Target, a cupin domain-containing protein: MSDSSDTQDNEAGSPGPAPTGQGTRADFRIFTGEPVVDLMQIMDFPGYPEEVVNSIPPDEFARMAGGALTEVVFCQNDPDGYSLVKVSLAADVILPAHTHNVDCLYYVIAGRLHLGRRCLGPGAGFYVPRGARYGYRAGPDGVTVLEFRHATSFDIDVTDKRPSTWNDLREAARKHDGWPGFFETAGYRNTSIEPDH

Starting antibody Fv, with VH and VL each numbered sequentially: VH: EVQLVESGGGLVQPGGSLRLSCAASGFTAPLDYFHWVRQAPGKGLEWVARIQKHSGLTRYADSVKGRFTISADTSKNTAYLQMNSLRAEDTAVYYCAKSYGGILEHTLPVWGQGTLVTVSS VL: DIQMTQSPSSLSASVGDRVTITCRASQDLIKHNKNELAWYQQKPGKAPKLLIYWASRLYSGVPSRFSGSGSGTDFTLTISSLQPEDFATYYCQQALSDLLTFGQGTKVEIK

Computed backbone of the complex, before any changes:
């Protein structure tokens, strides 16, 4: 029988820095689509390949970043806990090939993505084991993907050095003028639960 | 080209409050950070606070924790610094600066021209 | 907090001189094979301008007479042939921590 406690005024994870690794116990929690922690507090990102960094000016990198929004919407304060990340990619954004050091389960909730020659829409998903190299491309209307991990700390290792990948991403950013307005709609789509005051 | 324009500086009594604004023009990425950096007369640079534009997540220098609040209005591409319980040592030129999200997150390639805050009775 | 110490606190030099400024960090600034160290120039009454990032990479639009070197905890900014417009105060800044800290500055005066 599930716990009869139906509300807790708790945020997913602790406010502030990354989980300490000394969790005491799990509590029932409700969370919203609001970010609860800075992704860079829980994700180790060693940067892009040297070849890529040397070929693309930092301001062009920033323009390309305007098409990707990554939000940690749930994160337990336990190193063996769960995290849930919502990734929204704007039209034609390319997620370059990369790996993670943890297993990742992906679920599309809006738009579509192209994973190789396969096109995945809402209700479809895929699993990527730790160390497996993958990437995908957002469709012409973008994509929103939930990323489930049984981990509250992990990495991303961007391995894509192909000029074609990066040139296509730069061209998408130019074509869409850096996707103005994308973050205004992407960041608030799933706030159907109103928190107590 | 991105430009940052600060406003809201002025003279204020100790214990008073003041709100600074930093309006960005040109493209800023949603994952970029706005920063406040201050410089007391004749002194060096002191970082004060940052906020990631989209997420609203913040960091503060110990010298201002509990007294200053950084915020952002993404629809206006504007960051704010609410300064409460002001002290004489808060007297400085306050610069708005921007770092790029995803690369060089803690390096400041873009700066405004600053706004002077004077805390004096 | 990561403390940044610059030397000298000030110097005077003639146009055409080679100028060297040093910066020492209280801890190793290497993260993911990058030295997280930046250099800024600040002219009187003006905002700072980024010169160098990752210890040695020139930022866009910065004259090639500026160069950065060093690794780990010890870093150097060099101006190979000082120009009249290089009269300024120079700051190093560690970019390793999200609690940014600057050196105290080095004032360069032109004779």
């Amino acid at each position: 029988m599930s716990d009869s406690s139906d509300t807790q005024d708790n945020e997913a994870g602790s406010p502030g820095p990354a989980p300490t690794g000394q969790g005491t116990r799990a509590d029932f929690r409700i969370f919203t689509g609001e970010p609860v922690v800075d992704l860079m507090q829980i994700m180790d990102f060693p940067g892009y390949p040297e070849e890529v960094v040397n070929s693309i000016p930092p301001d062009e990198f920033a323009r390309m970043a305007g098409g990707a929004l990554t939000e940690v919407v749930f994160c337990q304060n336990d190193p063996d806990g769960y995290s849930l990340v919502k990734v929204s990619l704007a039209a034609d954004v390319i997620l370059p090939a990369h790996t993670h050091n943890v297993d990742c389960l992906y679920y599309v909730i809006a738009g579509r993505l192209h994973l190789g020659r396969r096109c995945l829409g809402p209700g479809a998903g895929f699993y990527v084991p730790r160390g497996a190299r993958y990437g995908y491309r957002a469709g012409p209307d973008g994509v929103t993907v939930l990323e489930f991990r049984h981990a509250t700390s992990f990495d991303i290792d961007v391995t894509d050095k192909r000029p074609s990948t990066w040139n296509d991403l730069r061209e998408a950013a130019r074509k869409h003028d850096g996707w103005p307005g994308f973050f205004e709609t992407a960041g608030y789509r799933n706030t159907s639960i109103e928190p107590d005051h | 080209e991105v430009q940052l324009v600060e406003s809201g500086g002025g003279l204020v009594q100790p214990g008073g409050s003041l709100r600074l604004s930093c309006a960005a023009s040109g493209f800023t990425a949603p994952l970029d950070y706005f920063h406040w950096v201050r410089q007391a007369p004749g002194k060096g640079l002191e970082w004060v606070a940052r906020i990631q534009k989209h997420s609203g997540l913040t960091r503060y220098a110990d010298s201002v924790k509990g007294r200053f609040t950084i915020s952002a209005d993404t629809s206006k591409n504007t960051a704010y610094l609410q300064m409460n319980s002001l002290r004489a040592e808060d007297t400085a030129v306050y610069y708005c600066a921007k770092s790029y999200g995803g690369i060089l997150e803690h390096t400041l390639p873009v700066w405004g021209q600053g706004t002077l805050v004077t805390v004096s009775s | 907090d990561i403390q940044m110490t610059q030397s000298p606190s000030s110097l005077s030099a003639s146009v055409g001189d080679r100028v060297t400024i040093t910066c020492r960090a209280s801890q190793d600034l290497i993260k993911h094979n990058k030295n997280e160290l930046a250099w800024y120039q600040q002219k009187p009454g003006k905002a700072p301008k980024l010169l160098i990032y990752w210890a040695s990479r020139l930022y866009s639009g910065v004259p090639s007479r500026f160069s950065g070197s060093g690794s780990g905890t010890d870093f150097t900014l060099t101006i190979s042939s000082l120009q009249p417009e290089d009269f300024a105060t120079y700051y190093c800044q560690q970019a390793l921590s999200d609690l940014l800290t600057f050196g105290q500055g080095t004032k360069v005066e032109i004779k």

All structures and binding effects described here were computed rather than measured and, however plausible, remain predictions.

## Mutant 1: VH A29Y and VL H32D

This pair ranked far worse than the starting design, which remained the current lead. VH Ala29 had rested against target Ala62, while VL His32 had hydrogen-bonded to target Asp44 and the Phe45 backbone. The mutant could not be placed reliably, so crowding by tyrosine and repulsion between the aspartates were only possible explanations.

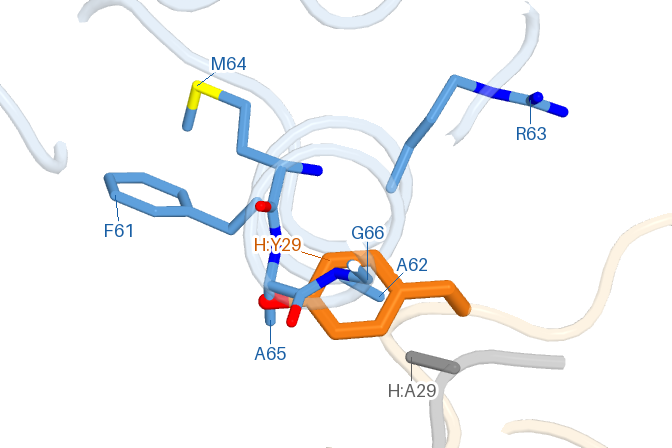
VH A29Y overlaid on the earlier pose near target Ala62, Ala65 and Gly66, with the old side chain gray, the new one orange and target residues blue. Each close-up shows one of several predicted models, with close polar atoms joined by dashes; only those that persist from model to model count as bonds in the text.

## Mutant 2: VH H54I

VH H54I reduced predicted binding. Histidine had contacted target Leu69 and Phe183 and hydrogen-bonded to Glu71, whereas isoleucine kept only Leu69. Other losses included the hydrogen bond from VH Tyr33 to target Asp38. A branched aliphatic chain appeared to suit this site less well than a flat ring.

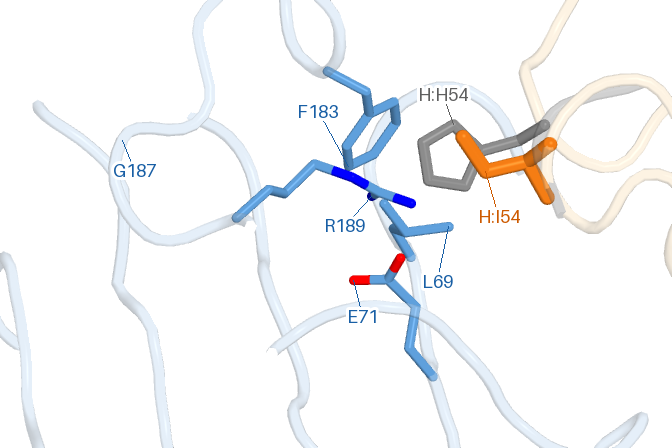
VH H54I beside target Leu69, Glu71 and Phe183.

## Mutant 3: VH L31Q and H54Y

Together, VH L31Q and H54Y improved predicted binding, and both entered the current lead. VH residue 31 exchanged target Phe183 for Leu69. VH Tyr54 retained the contacts with target Leu69 and Phe183, and replaced the Glu71 hydrogen bond with bonds to Glu184 and, through its own backbone, Arg189. The gain could not be assigned to either mutation alone.

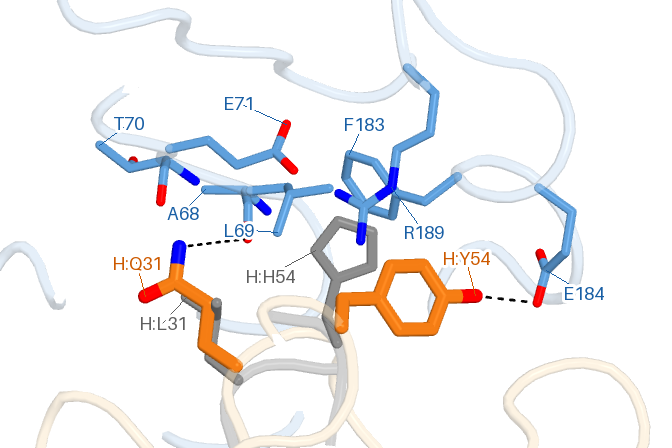
VH L31Q and H54Y among target Leu69, Glu71, Phe183, Glu184 and Arg189.

## Mutant 4: VH P30W and Y54V

The mutant carrying VH P30W and Y54V ranked worse than the current lead. In a shifted pose, VH Trp30 kept target Leu69 and Phe183 and traded Gly66 for Ala68. VH Val54 merely grazed target Leu69, and VH Gln31, Ser55 and Leu57 also lost contacts. Either removing the ring at VH 54 or adding bulk at VH 30 could have been responsible.

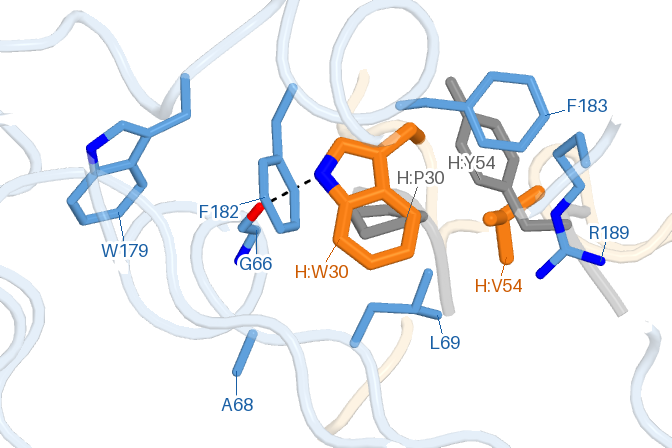
VH P30W and Y54V with target Gly66, Ala68, Leu69 and Phe183.

## Mutant 5: VH Y54F and VL S60T

Predicted binding was essentially unchanged by VH Y54F with VL S60T, and neither was retained. VH Phe54 lay against target Leu69, Phe183 and Glu184 without tyrosine's hydrogen bonds, suggesting that the ring mattered more than the hydroxyl. VL Thr60, like serine, only skirted the target around Pro57 and Asp59.

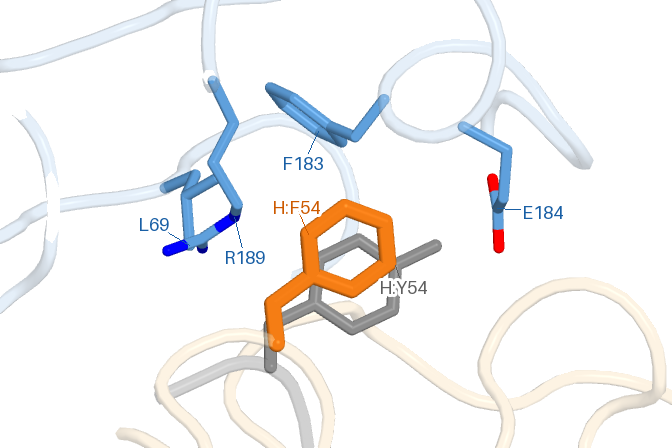
VH Y54F near target Leu69, Phe183, Glu184 and Arg189.

## Mutant 6: VL Y53D

The framework mutation VL Y53D ranked about level with the current lead and was not kept. Tyrosine's contact with target Pro58 disappeared, and aspartate found no stable partner. As the pose moved, VH Tyr100 lost target Pro58 and Asp59, VH Ile103 switched from target Phe61 to Phe45, and VH Ala29 and Glu105 reached target Ala65 and Met40, respectively. These gains may have offset the losses.

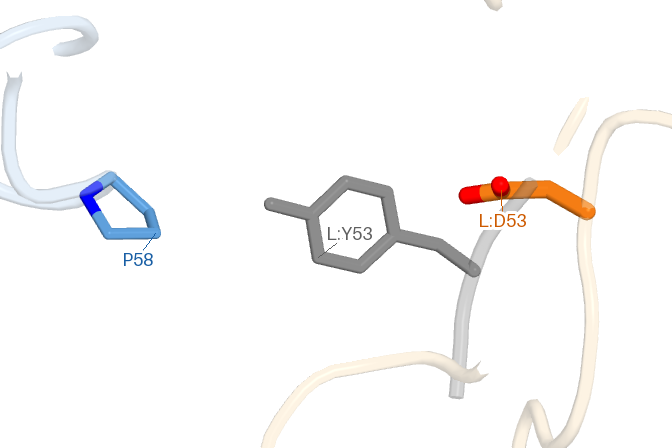
VL Y53D next to target Pro58.

## Mutant 7: VH G102F

With VH G102F, the design ranked better and became the current lead. Glycine in this CDR-H3 position had only brushed target Phe45 and Tyr48. In an adjusted pose, phenylalanine settled against target Met40, and its backbone hydrogen-bonded to Tyr48. The ring probably filled underused space beside the nonpolar methionine side chain, a common partner for aromatic groups.

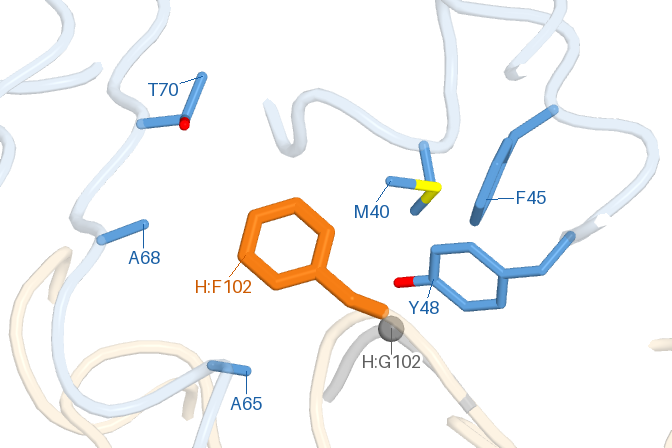
VH G102F among target Met40, Phe45 and Tyr48.

## Mutant 8: VL K34R

VL K34R left predicted binding about the same and was not adopted. Lysine had no persistent target contact in the current lead, whereas arginine formed a salt bridge with target Glu50. The contacts did not explain the lack of benefit, although the cost of desolvating charges often cancels the gain from pairing them.

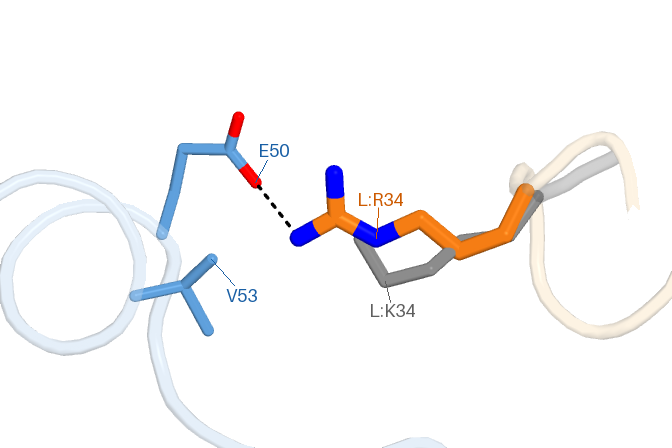
VL K34R near target Glu50 and Val53.

## Mutant 9: VL H32F

The ranking hardly moved with VL H32F, so histidine stayed. It had hydrogen-bonded to target Asp44 and the Phe45 backbone and touched Pro46. Phenylalanine lay along the same residues without those bonds, suggesting that packing could substitute for polar interactions on this loop.

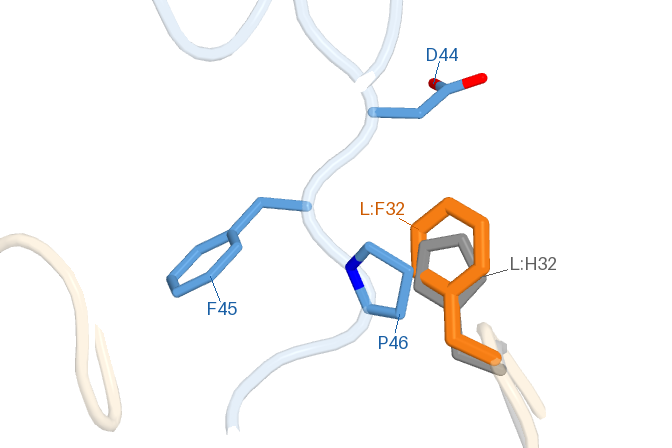
VL H32F alongside target Asp44, Phe45 and Pro46.

## Mutant 10: VH P30K and VL Y53T

Combining VH P30K with VL Y53T greatly reduced predicted binding. Proline had fitted against target Gly66, Leu69 and Phe183, but lysine kept only Phe183, and VL Thr53 lost target Pro58. The pose changed, breaking polar contacts made by VH Gln31, VH Phe102 and VL Arg57. Because an earlier lead had tolerated losing VL Tyr53, a flexible, charged residue on the nonpolar patch seemed the likelier cause, though it was not tested alone.

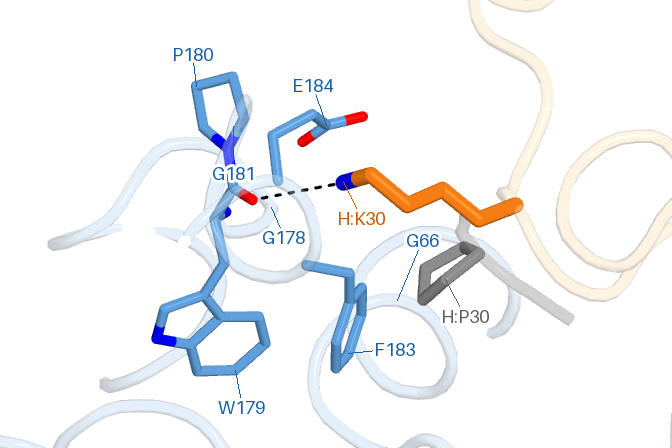
VH P30K near target Gly66, Trp179 and Phe183.

## Mutant 11: VH A29L

VH A29L ranked worse than the current lead. Alanine had sat at the margin of target Ala62, Ala65 and Gly66. Leucine engaged Ala62 more fully, but the backbone hydrogen bond from VH Phe102 to target Tyr48 was lost. Extra bulk against this helix may have disturbed the fit elsewhere.

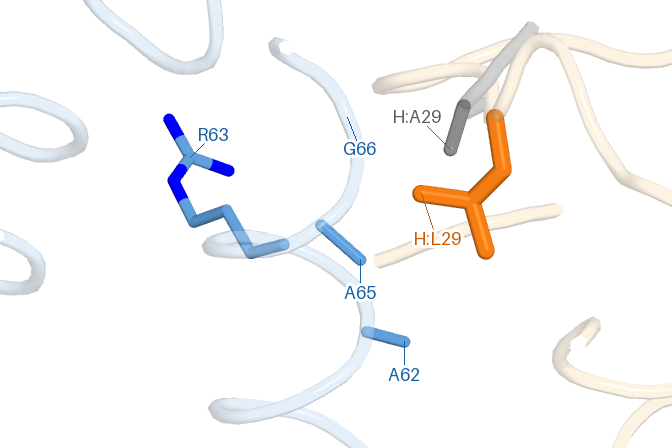
VH A29L facing target Ala62, Arg63, Ala65 and Gly66.

## Mutant 12: VH Y100R

Predicted binding was reduced by VH Y100R. Tyrosine had covered target Pro58, Asp59 and Ala62, whereas arginine only grazed Phe61 and formed no salt bridge with Asp59. The binder shifted, gaining some contacts but separating VH Pro30, Phe102 and Ile103 from their interactions with target Leu69, Tyr48 and Phe61, respectively. This helical surface appeared to favor a broad ring over a positive charge.

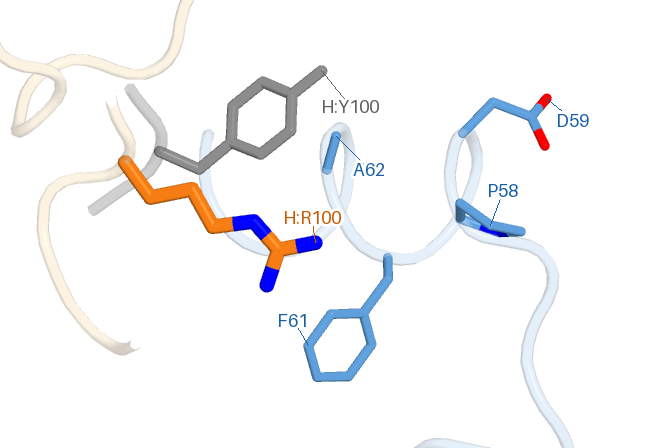
VH Y100R with target Pro58, Asp59, Phe61 and Ala62.

## Mutant 13: VH P30V and L57F

VH P30V plus L57F made no clear difference to predicted binding, and the current lead stood. Valine preserved contact with target Leu69 and Phe183 but not Gly66, while phenylalanine extended beyond target Val37 and Asp38 to Asn10, Pro35 and Val36. In the altered pose, VH Gln31 moved its hydrogen bond from the backbone of target Thr70 to that of Ala68, and VH Tyr33 lost its bond to target Asp38. The wider coverage may simply have balanced these losses.

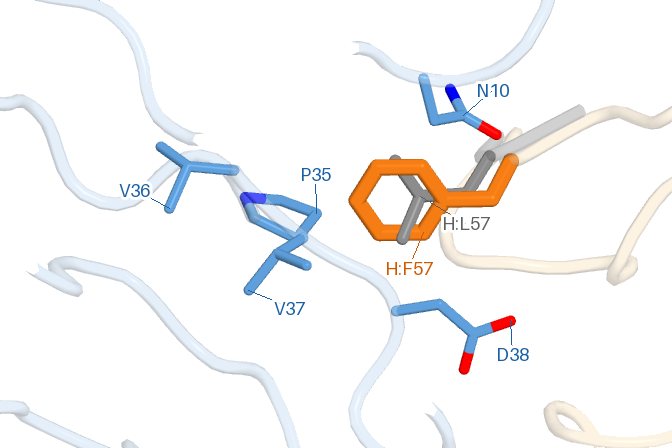
VH L57F beside target Asn10 and Pro35 through Asp38.

## Mutant 14: VH Q31D and F102Q

Introducing VH Q31D and F102Q gave a far worse ranking. VH Gln31 had contacted target Leu69 and hydrogen-bonded to the Thr70 backbone, but the shorter aspartate, which lacks a side-chain donor, scarcely reached Ala68. VH Gln102 met target Ala65 in a displaced pose, giving up Met40 and the Tyr48 hydrogen bond. Both mutations plausibly contributed.

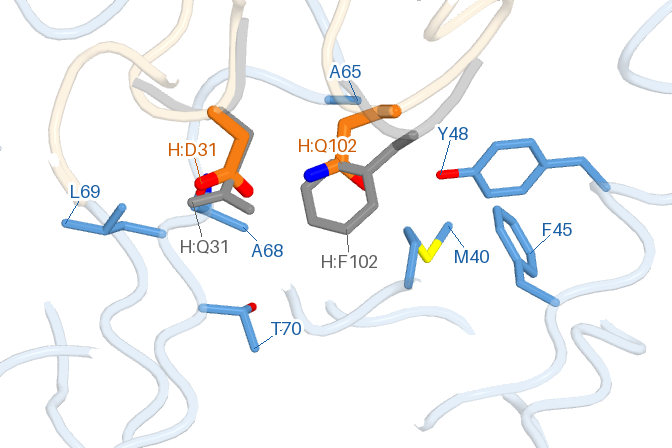
VH Q31D and F102Q among target Met40, Tyr48, Ala65, Ala68, Leu69 and Thr70.

## Mutant 15: VH F27E and Q31V

The pairing of VH F27E and Q31V reduced predicted binding. Phenylalanine had spanned target Ala62, Arg63, Gly66 and Gly178, whereas glutamate made only glancing contacts with Arg63, Asp177 and Gly178. The VH Val31 side chain could not hydrogen-bond to target Thr70, and VH Phe102 lost its bond to target Tyr48. The effects of lost aromatic packing and lost hydrogen bonds could not be separated.

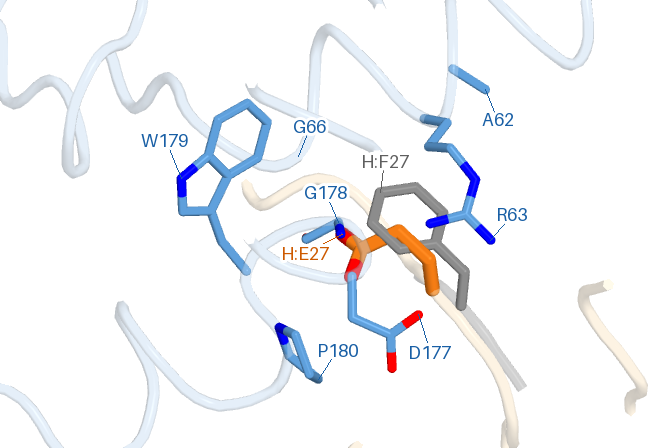
VH F27E near target Ala62, Arg63, Gly66, Asp177 and Gly178.

## Mutant 16: VH Y54H

The reversion VH Y54H ranked about the same as the current lead and was not carried forward. Histidine kept target Leu69 but lacked tyrosine's contacts with Phe183 and Glu184, including the hydrogen bond. These therefore seemed dispensable in this background, hinting that VH L31Q had mattered in mutant 3.

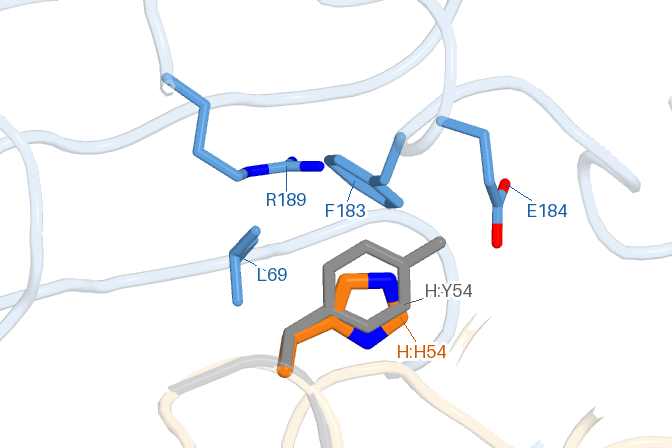
VH Y54H with target Leu69, Phe183, Glu184 and Arg189.

## Final design

The best design was mutant 7, which carried VH L31Q, H54Y and G102F. It ranked far better than the start, and its interface was predicted with confidence.

Final sequence: VH: EVQLVESGGGLVQPGGSLRLSCAASGFTAPQDYFHWVRQAPGKGLEWVARIQKYSGLTRYADSVKGRFTISADTSKNTAYLQMNSLRAEDTAVYYCAKSYGFILEHTLPVWGQGTLVTVSS VL: DIQMTQSPSSLSASVGDRVTITCRASQDLIKHNKNELAWYQQKPGKAPKLLIYWASRLYSGVPSRFSGSGSGTDFTLTISSLQPEDFATYYCQQALSDLLTFGQGTKVEIK

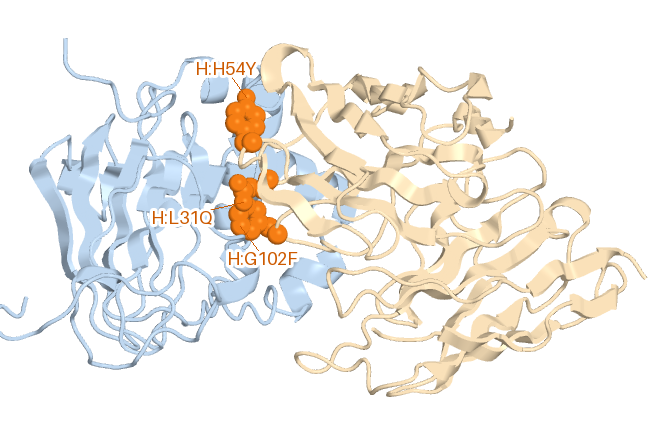
The final complex, with the target pale blue, the binder pale orange and side chains differing from the start as orange spheres.

## What the predictions favored

The predictions favored aromatic packing from CDR-H3, with VH Phe102 against target Met40 and VH Tyr100 against target Pro58, Asp59 and Ala62, each supported by a single mutation. At VH 54, beside target Leu69, tyrosine, phenylalanine and histidine all served, whereas mutants with isoleucine or valine ranked worse. Paired mutations pointed less directly to an aromatic residue at VH 27, a compact nonpolar one at VH 30, and glutamine at VH 31 to reach the target backbone. Alanine was preferred to leucine at VH 29.

Polar contacts completed the modelled interface: VH Tyr33 and Arg50 with target Asp38, VL Arg57 with target Glu50 and Asn54, and VL His32, which phenylalanine could replace, with target Asp44. A further salt bridge to target Glu50 brought no predicted gain. Overall, the predictions argued against bulk at VH 29, against replacing the VH contact rings with charged, amide or branched aliphatic side chains, and, more tentatively, against charges at VH 30, VH 31 and VL 32.